# Substitutions in a minibinder against Tyr p 2

The target was the group 2 allergen Tyr p 2.

Target sequence: MYAKLIVALSFVAVAFAGNVKFEDCGHHEVVKLNISQCADGVATCVLHKGKPLALDAEMISNQDTAKISVHLSAKVEGLEIPIPGVDRDGCKYVKCPVKKGEHLHLNYALTVPKLLPNLHNVEIGAKISGDHGLLACLRLHGDLSN

Starting binder: QIEGFKVEEYDDGDYLWIIYTSEDKDIVGLWVKEKDENGKEKYRIILLLIYDKKKGKTKLYKVDKDGKEILVLEI

All structures and binding effects here came from computation, not from measurement.

## Round 1: L60V

Binder Leu60, on strand 5, grazed target Val76 and Ile81. Predicted binding was sharply reduced with valine, and no reliable pose emerged. Such light contacts hardly explained the loss, though leucine's reach may have mattered. The starting design remained the template, the best design so far.

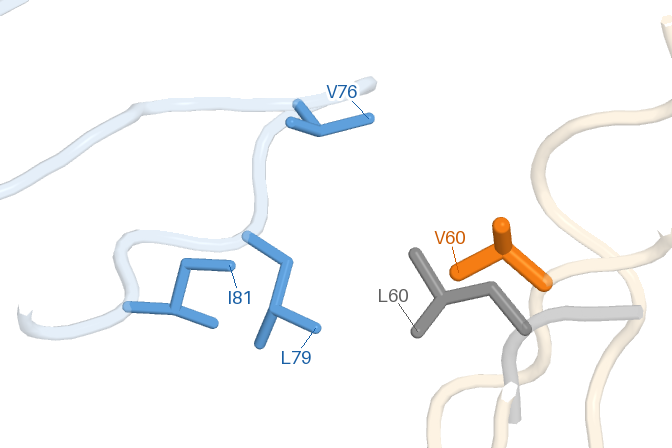
L60V beside target Val76, Leu79 and Ile81, with the old side chain gray, the new one orange and the target's residues blue. These views use one predicted model apiece and draw its polar contacts as dashes; the discussion ignores those that don't recur across predictions.

## Round 2: G56D, K62R, V72A

On strand 5, Gly56 had no steady contact and Lys62 lay against target Leu79; Val72, on strand 6, brushed target Glu77 and Leu79. The set was computed to be unfavorable. Contacts stayed essentially the same, leaving the loss unexplained and no single substitution to blame.

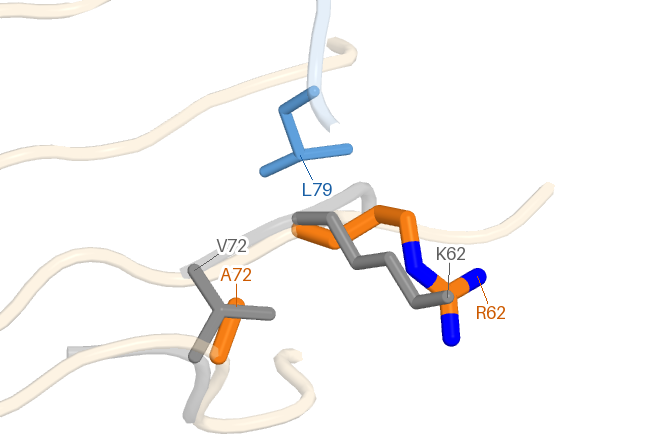
K62R and V72A near target Leu79.

## Round 3: K62H

Here Lys62, which rested on target Leu79, was replaced alone. Predicted binding was about unchanged, and the template stayed. Histidine also packed against Leu79, suggesting that either side chain could cover this nonpolar spot.

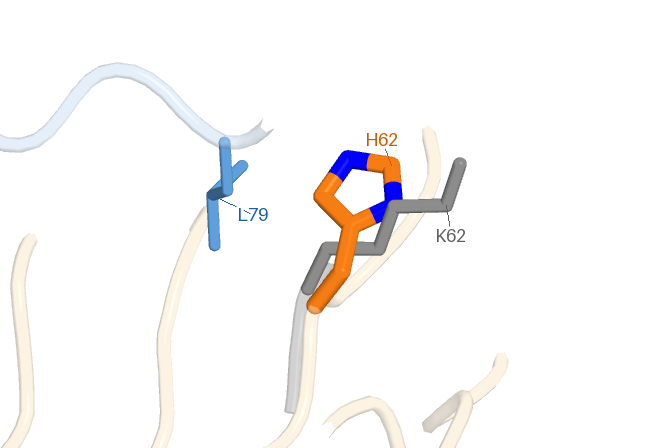
K62H beside target Leu79.

## Round 4: I75S

Ile75, at the end of strand 6, sat against target Pro117. The substitution reduced predicted binding. Serine made no lasting contact, probably being too short to engage this loop, and binder Trp17 lost its hydrogen bond to the backbone of target Pro82.

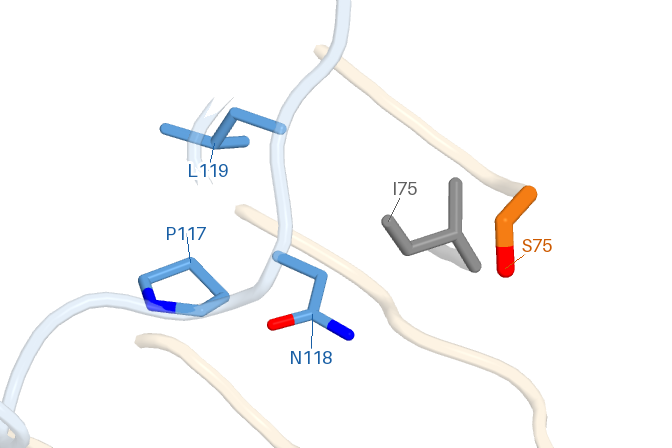
I75S with target Pro117, Asn118 and Leu119.

## Round 5: L49S, L60K, L73F

Leu49, on strand 4, skimmed target Leu115, Leu116 and Pro117. Leu60 grazed target Val76 and Ile81, while Leu73, on strand 6, met target Glu77. The combination was computed to be strongly unfavorable, with no dependable pose. Placing polar and charged groups beside a greasy surface was a plausible cause, although the bulkier Phe73 could have contributed.

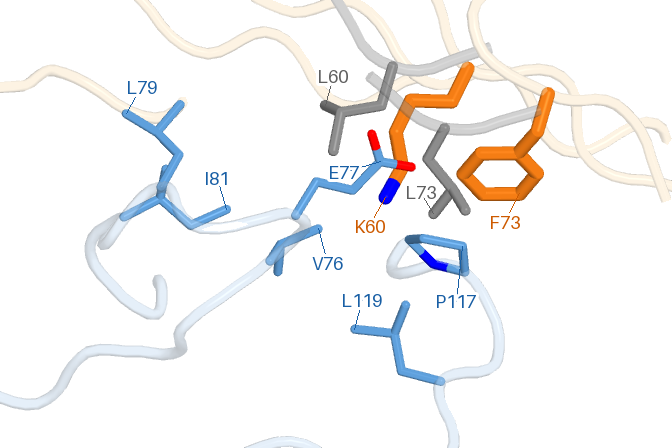
L60K and L73F among target Val76, Glu77, Ile81 and Pro117.

## Round 6: D11P, V28A, G56D

Neither loop residue Asp11 nor Gly56 had a steady partner, and Val28, on strand 3, just reached target Leu115. Predicted binding improved, making this the template.

The pose shifted. Pro11 brushed target Arg88, Ala28 packed against target Leu115, and Asp56 formed a salt bridge with target Lys114. Binder Glu8 engaged target Pro84 and Gly85, and binder Glu9 replaced Asp12 in hydrogen bonding to Arg88 through its backbone. The smaller alanine and the charge pair may have helped reseat the binder, but neither was tested alone, and G56D had also featured in round 2.

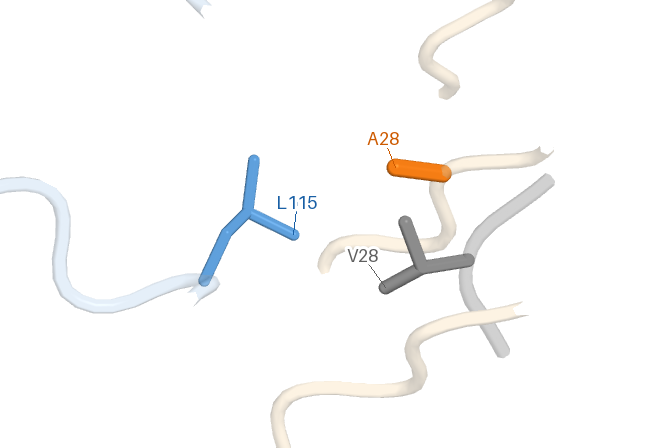
V28A beside target Leu115.

## Round 7: W17Y, K62S, V72E

Trp17, on strand 2, touched target Pro84 and hydrogen bonded to the backbone of target Pro82. Lys62 and Val72 lay against target Glu77, with lysine also bonding to its backbone. Predicted binding was greatly reduced, and the binder could not be placed reliably. Both hydrogen bonds may have been lost, and Glu72 may have repelled Glu77.

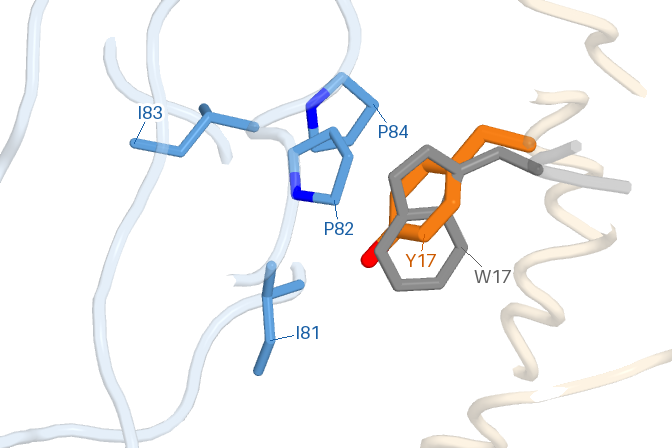
W17Y with target Ile81 through Pro84.

## Round 8: I19V

Ile19, on strand 2, made only glancing contact with target Pro84 and Leu115. Valine was computed to be highly unfavorable and gave no trustworthy pose. The contacts did not account for this; perhaps the missing carbon had supported neighboring binder side chains.

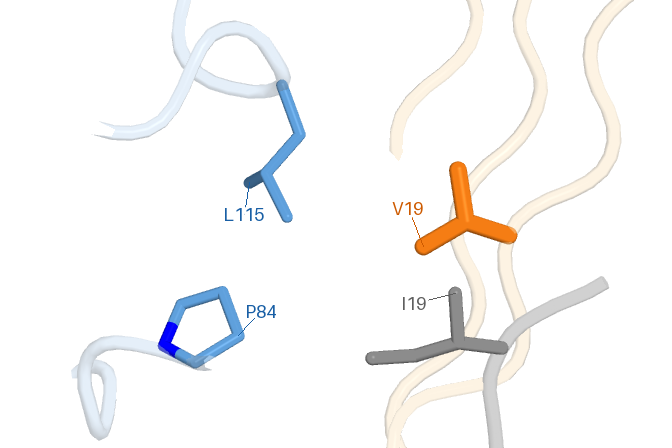
I19V near target Pro84 and Leu115.

## Round 9: Y10Q, L49V, L60F

Loop residue Tyr10 packed against target Pro82 and Arg88 and bonded to the backbone of target Ile83. Leu49 and Leu60 covered target Leu115 and Pro117, respectively. Together the substitutions severely reduced predicted binding, leaving no convincing pose. Reshaping two nonpolar contacts may have spoiled the fit, consistent with the earlier sensitivity at position 60.

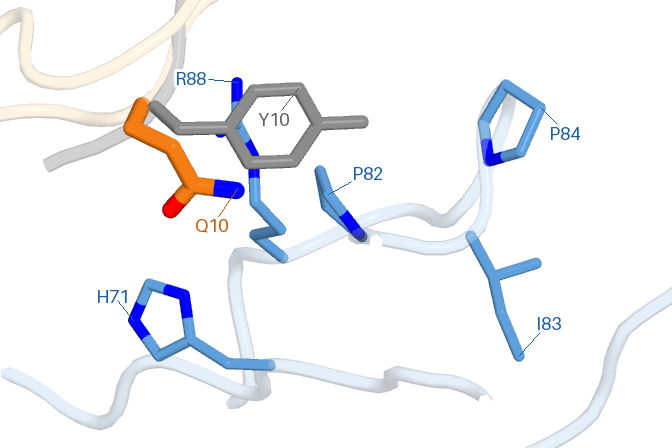
Y10Q, laid onto the earlier design's pose, near target Pro82, Ile83 and Arg88.

## Round 10: Y10D, L49I, L73I

Tyr10 and Leu49 had those same partners, and Leu73 rested on target Pro117. The set was computed to be roughly neutral and was not kept. Asp10 formed a salt bridge with target Arg88, Ile49 held target Leu115, and Ile73 spanned target Glu77 and Pro117. Losses elsewhere, including binder Leu30's contact with target Ile81, may have offset the gains.

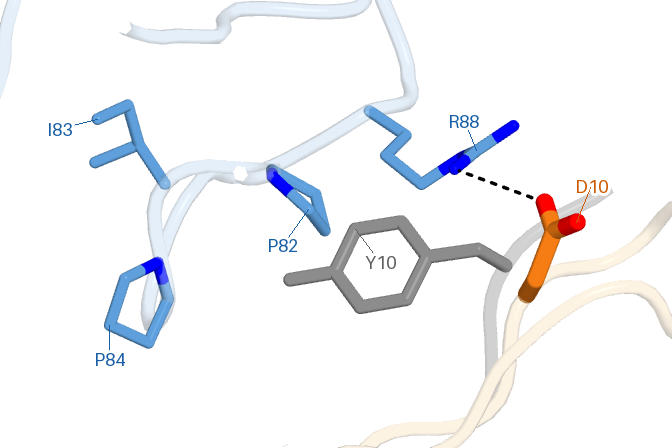
Y10D with target Pro82, Ile83, Pro84 and Arg88.

## Round 11: K6T

Lys6, on strand 1, had no persistent target contact. Predicted binding was essentially unchanged, so the template stood. Threonine found no partner either, which likely explained the tolerance.

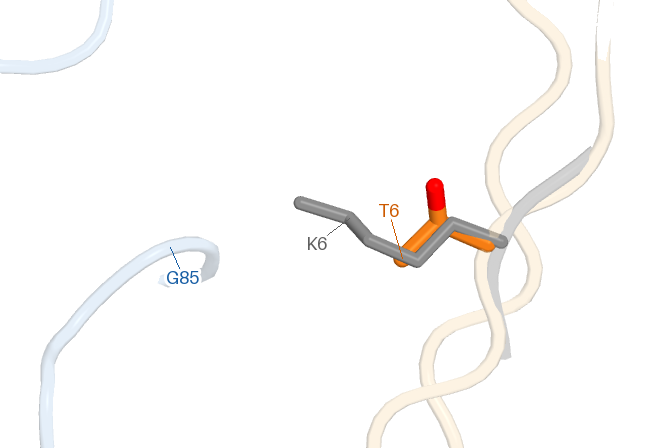
K6T with target Gly85.

## Round 12: I75N

In this template, Ile75 leaned on target Asn118. Asparagine was computed to be favorable and was carried forward. It kept that packing and added a hydrogen bond to the Asn118 backbone. Its amide apparently offered both reach and polarity, whereas serine, in the earlier pose, had lost contact.

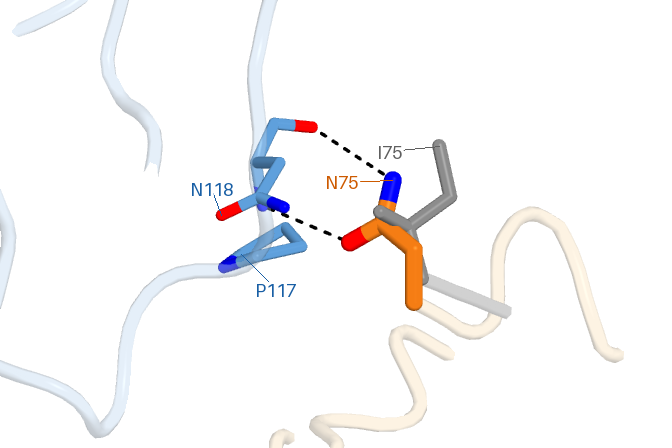
I75N beside target Pro117 and Asn118.

## Round 13: V32K

Val32, on strand 3, lacked a steady target partner. Lysine left predicted binding about the same and was not adopted. It made no lasting contact either, so its charge probably stayed clear of the interface.

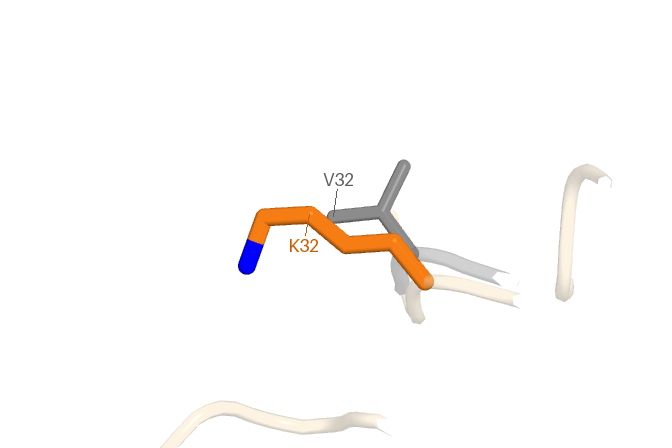
V32K, with no target residue close enough to draw.

## Round 14: E8Y, T58I, L73M

Glu8, on strand 1, touched target Pro84 and bonded to the backbone of target Gly85. Thr58, on strand 5, bonded to the backbone of target Lys114 and packed against target Leu116 and Pro117; Leu73 also met Pro117. Predicted binding was much reduced.

All three new side chains still packed against the target, but both hydrogen bonds vanished. Lys114 also lost its contacts with binder Tyr51 and Asp56. Nonpolar contact seemingly could not replace this polar anchoring.

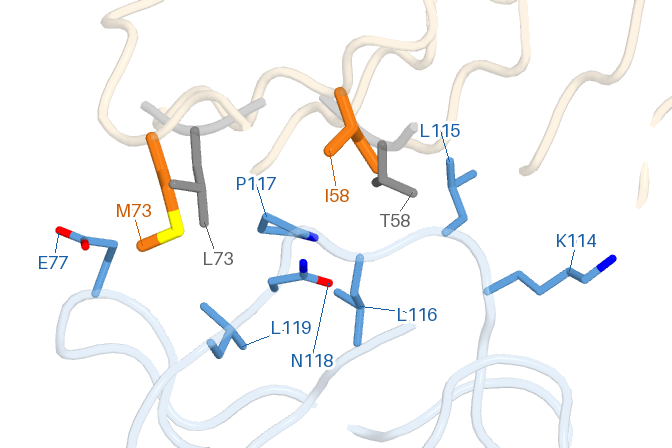
T58I and L73M with target Glu77 and Lys114 through Leu119.

## Round 15: Y10S, L49I, L73I

Tyr10 lay against target Pro82 and Arg88, Leu49 against target Leu115, and Leu73 against target Pro117. This combination improved predicted binding and became the template.

Ser10 only brushed Arg88, Ile49 retained Leu115, and Ile73 added target Glu77. Binder Pro11 packed against Arg88, while binder Tyr15 bonded to it and touched target His71. A smaller residue 10 may have made room for these neighbors. However, round 10 had produced similar contacts with aspartate, on a template lacking Asn75, so serine's advantage remained uncertain.

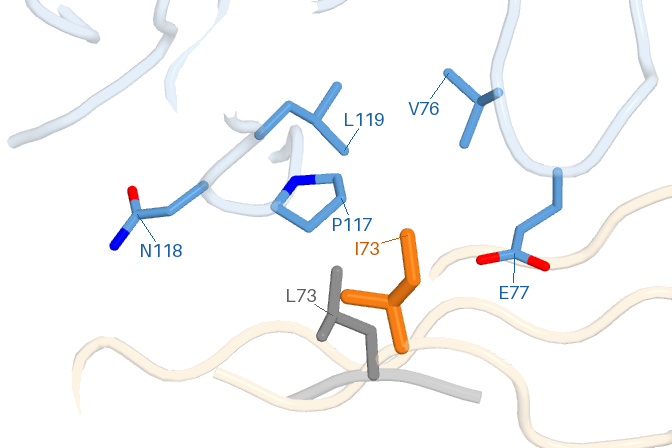
L73I near target Val76, Glu77, Pro117 and Leu119.

## Round 16: I2Y, D26V, Y51R

Loop residue Ile2 had no steady contact, Asp26 on strand 3 grazed target Leu115, and Tyr51 on strand 4 covered target Lys114 and Leu115. The computed effect was about neutral, and the template stayed. Tyr2 and Val26 behaved like their predecessors. Arg51 bonded to the Lys114 backbone but brought like charges together, which may have canceled the benefit.

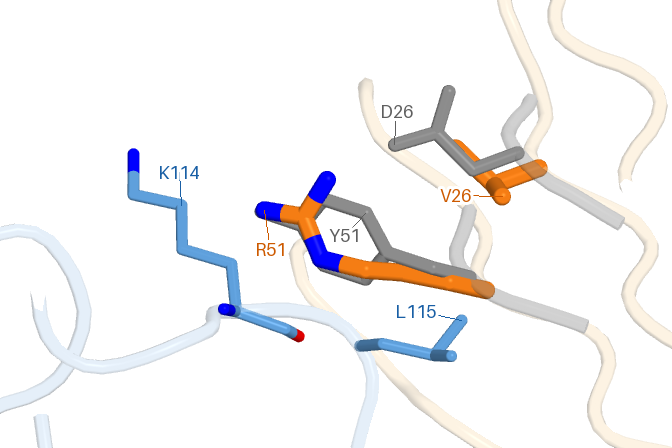
Y51R and D26V beside target Lys114 and Leu115.

## The final design and what the target wants

The best design came from round 15, carrying Y10S, D11P, V28A, L49I, G56D, L73I and I75N. Its predicted binding was greatly improved over the start, with a confidently modelled interface.

Final sequence: QIEGFKVEESPDGDYLWIIYTSEDKDIAGLWVKEKDENGKEKYRIILLIIYDKKKDKTKLYKVDKDGKEILVIEN

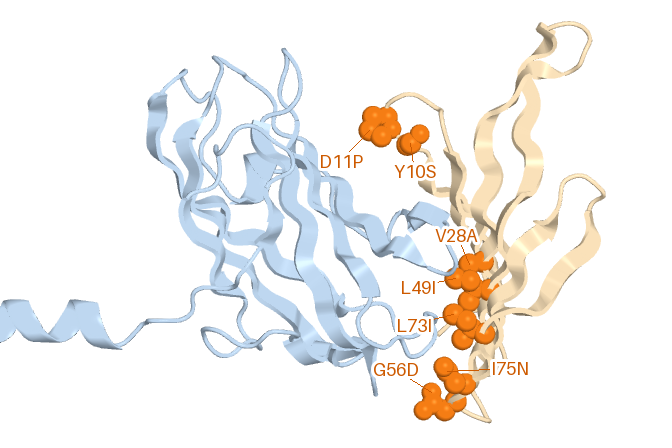
The final complex, with the target pale blue, the binder pale orange and side chains differing from the start as orange spheres.

The predictions favored closely fitted nonpolar side chains over two target patches. Binder Tyr15, Trp17, Leu30 and Leu47 covered the target's Ile81–Pro84 stretch, while binder Ile49, Tyr51, Thr58, Leu60 and Ile73 covered its Lys114–Pro117 loop.

They also favored hydrogen bonds to the target backbone, supplied by binder Glu8, Trp17, Thr58, Lys62 and Asn75, although only the Asn75 gain was isolated. Near target Arg88, the preferred arrangement combined a small residue 10 with Pro11 and Tyr15. Binder positions 6 and 32 tolerated the substitutions tried.

The predictions argued against shortening binder Ile19 or Leu60 to valine, or placing serine at 75. Less directly, the combined substitutions suggested avoiding polar groups at 49 and 60, an acid facing target Glu77, and trading hydrogen bonds for nonpolar bulk.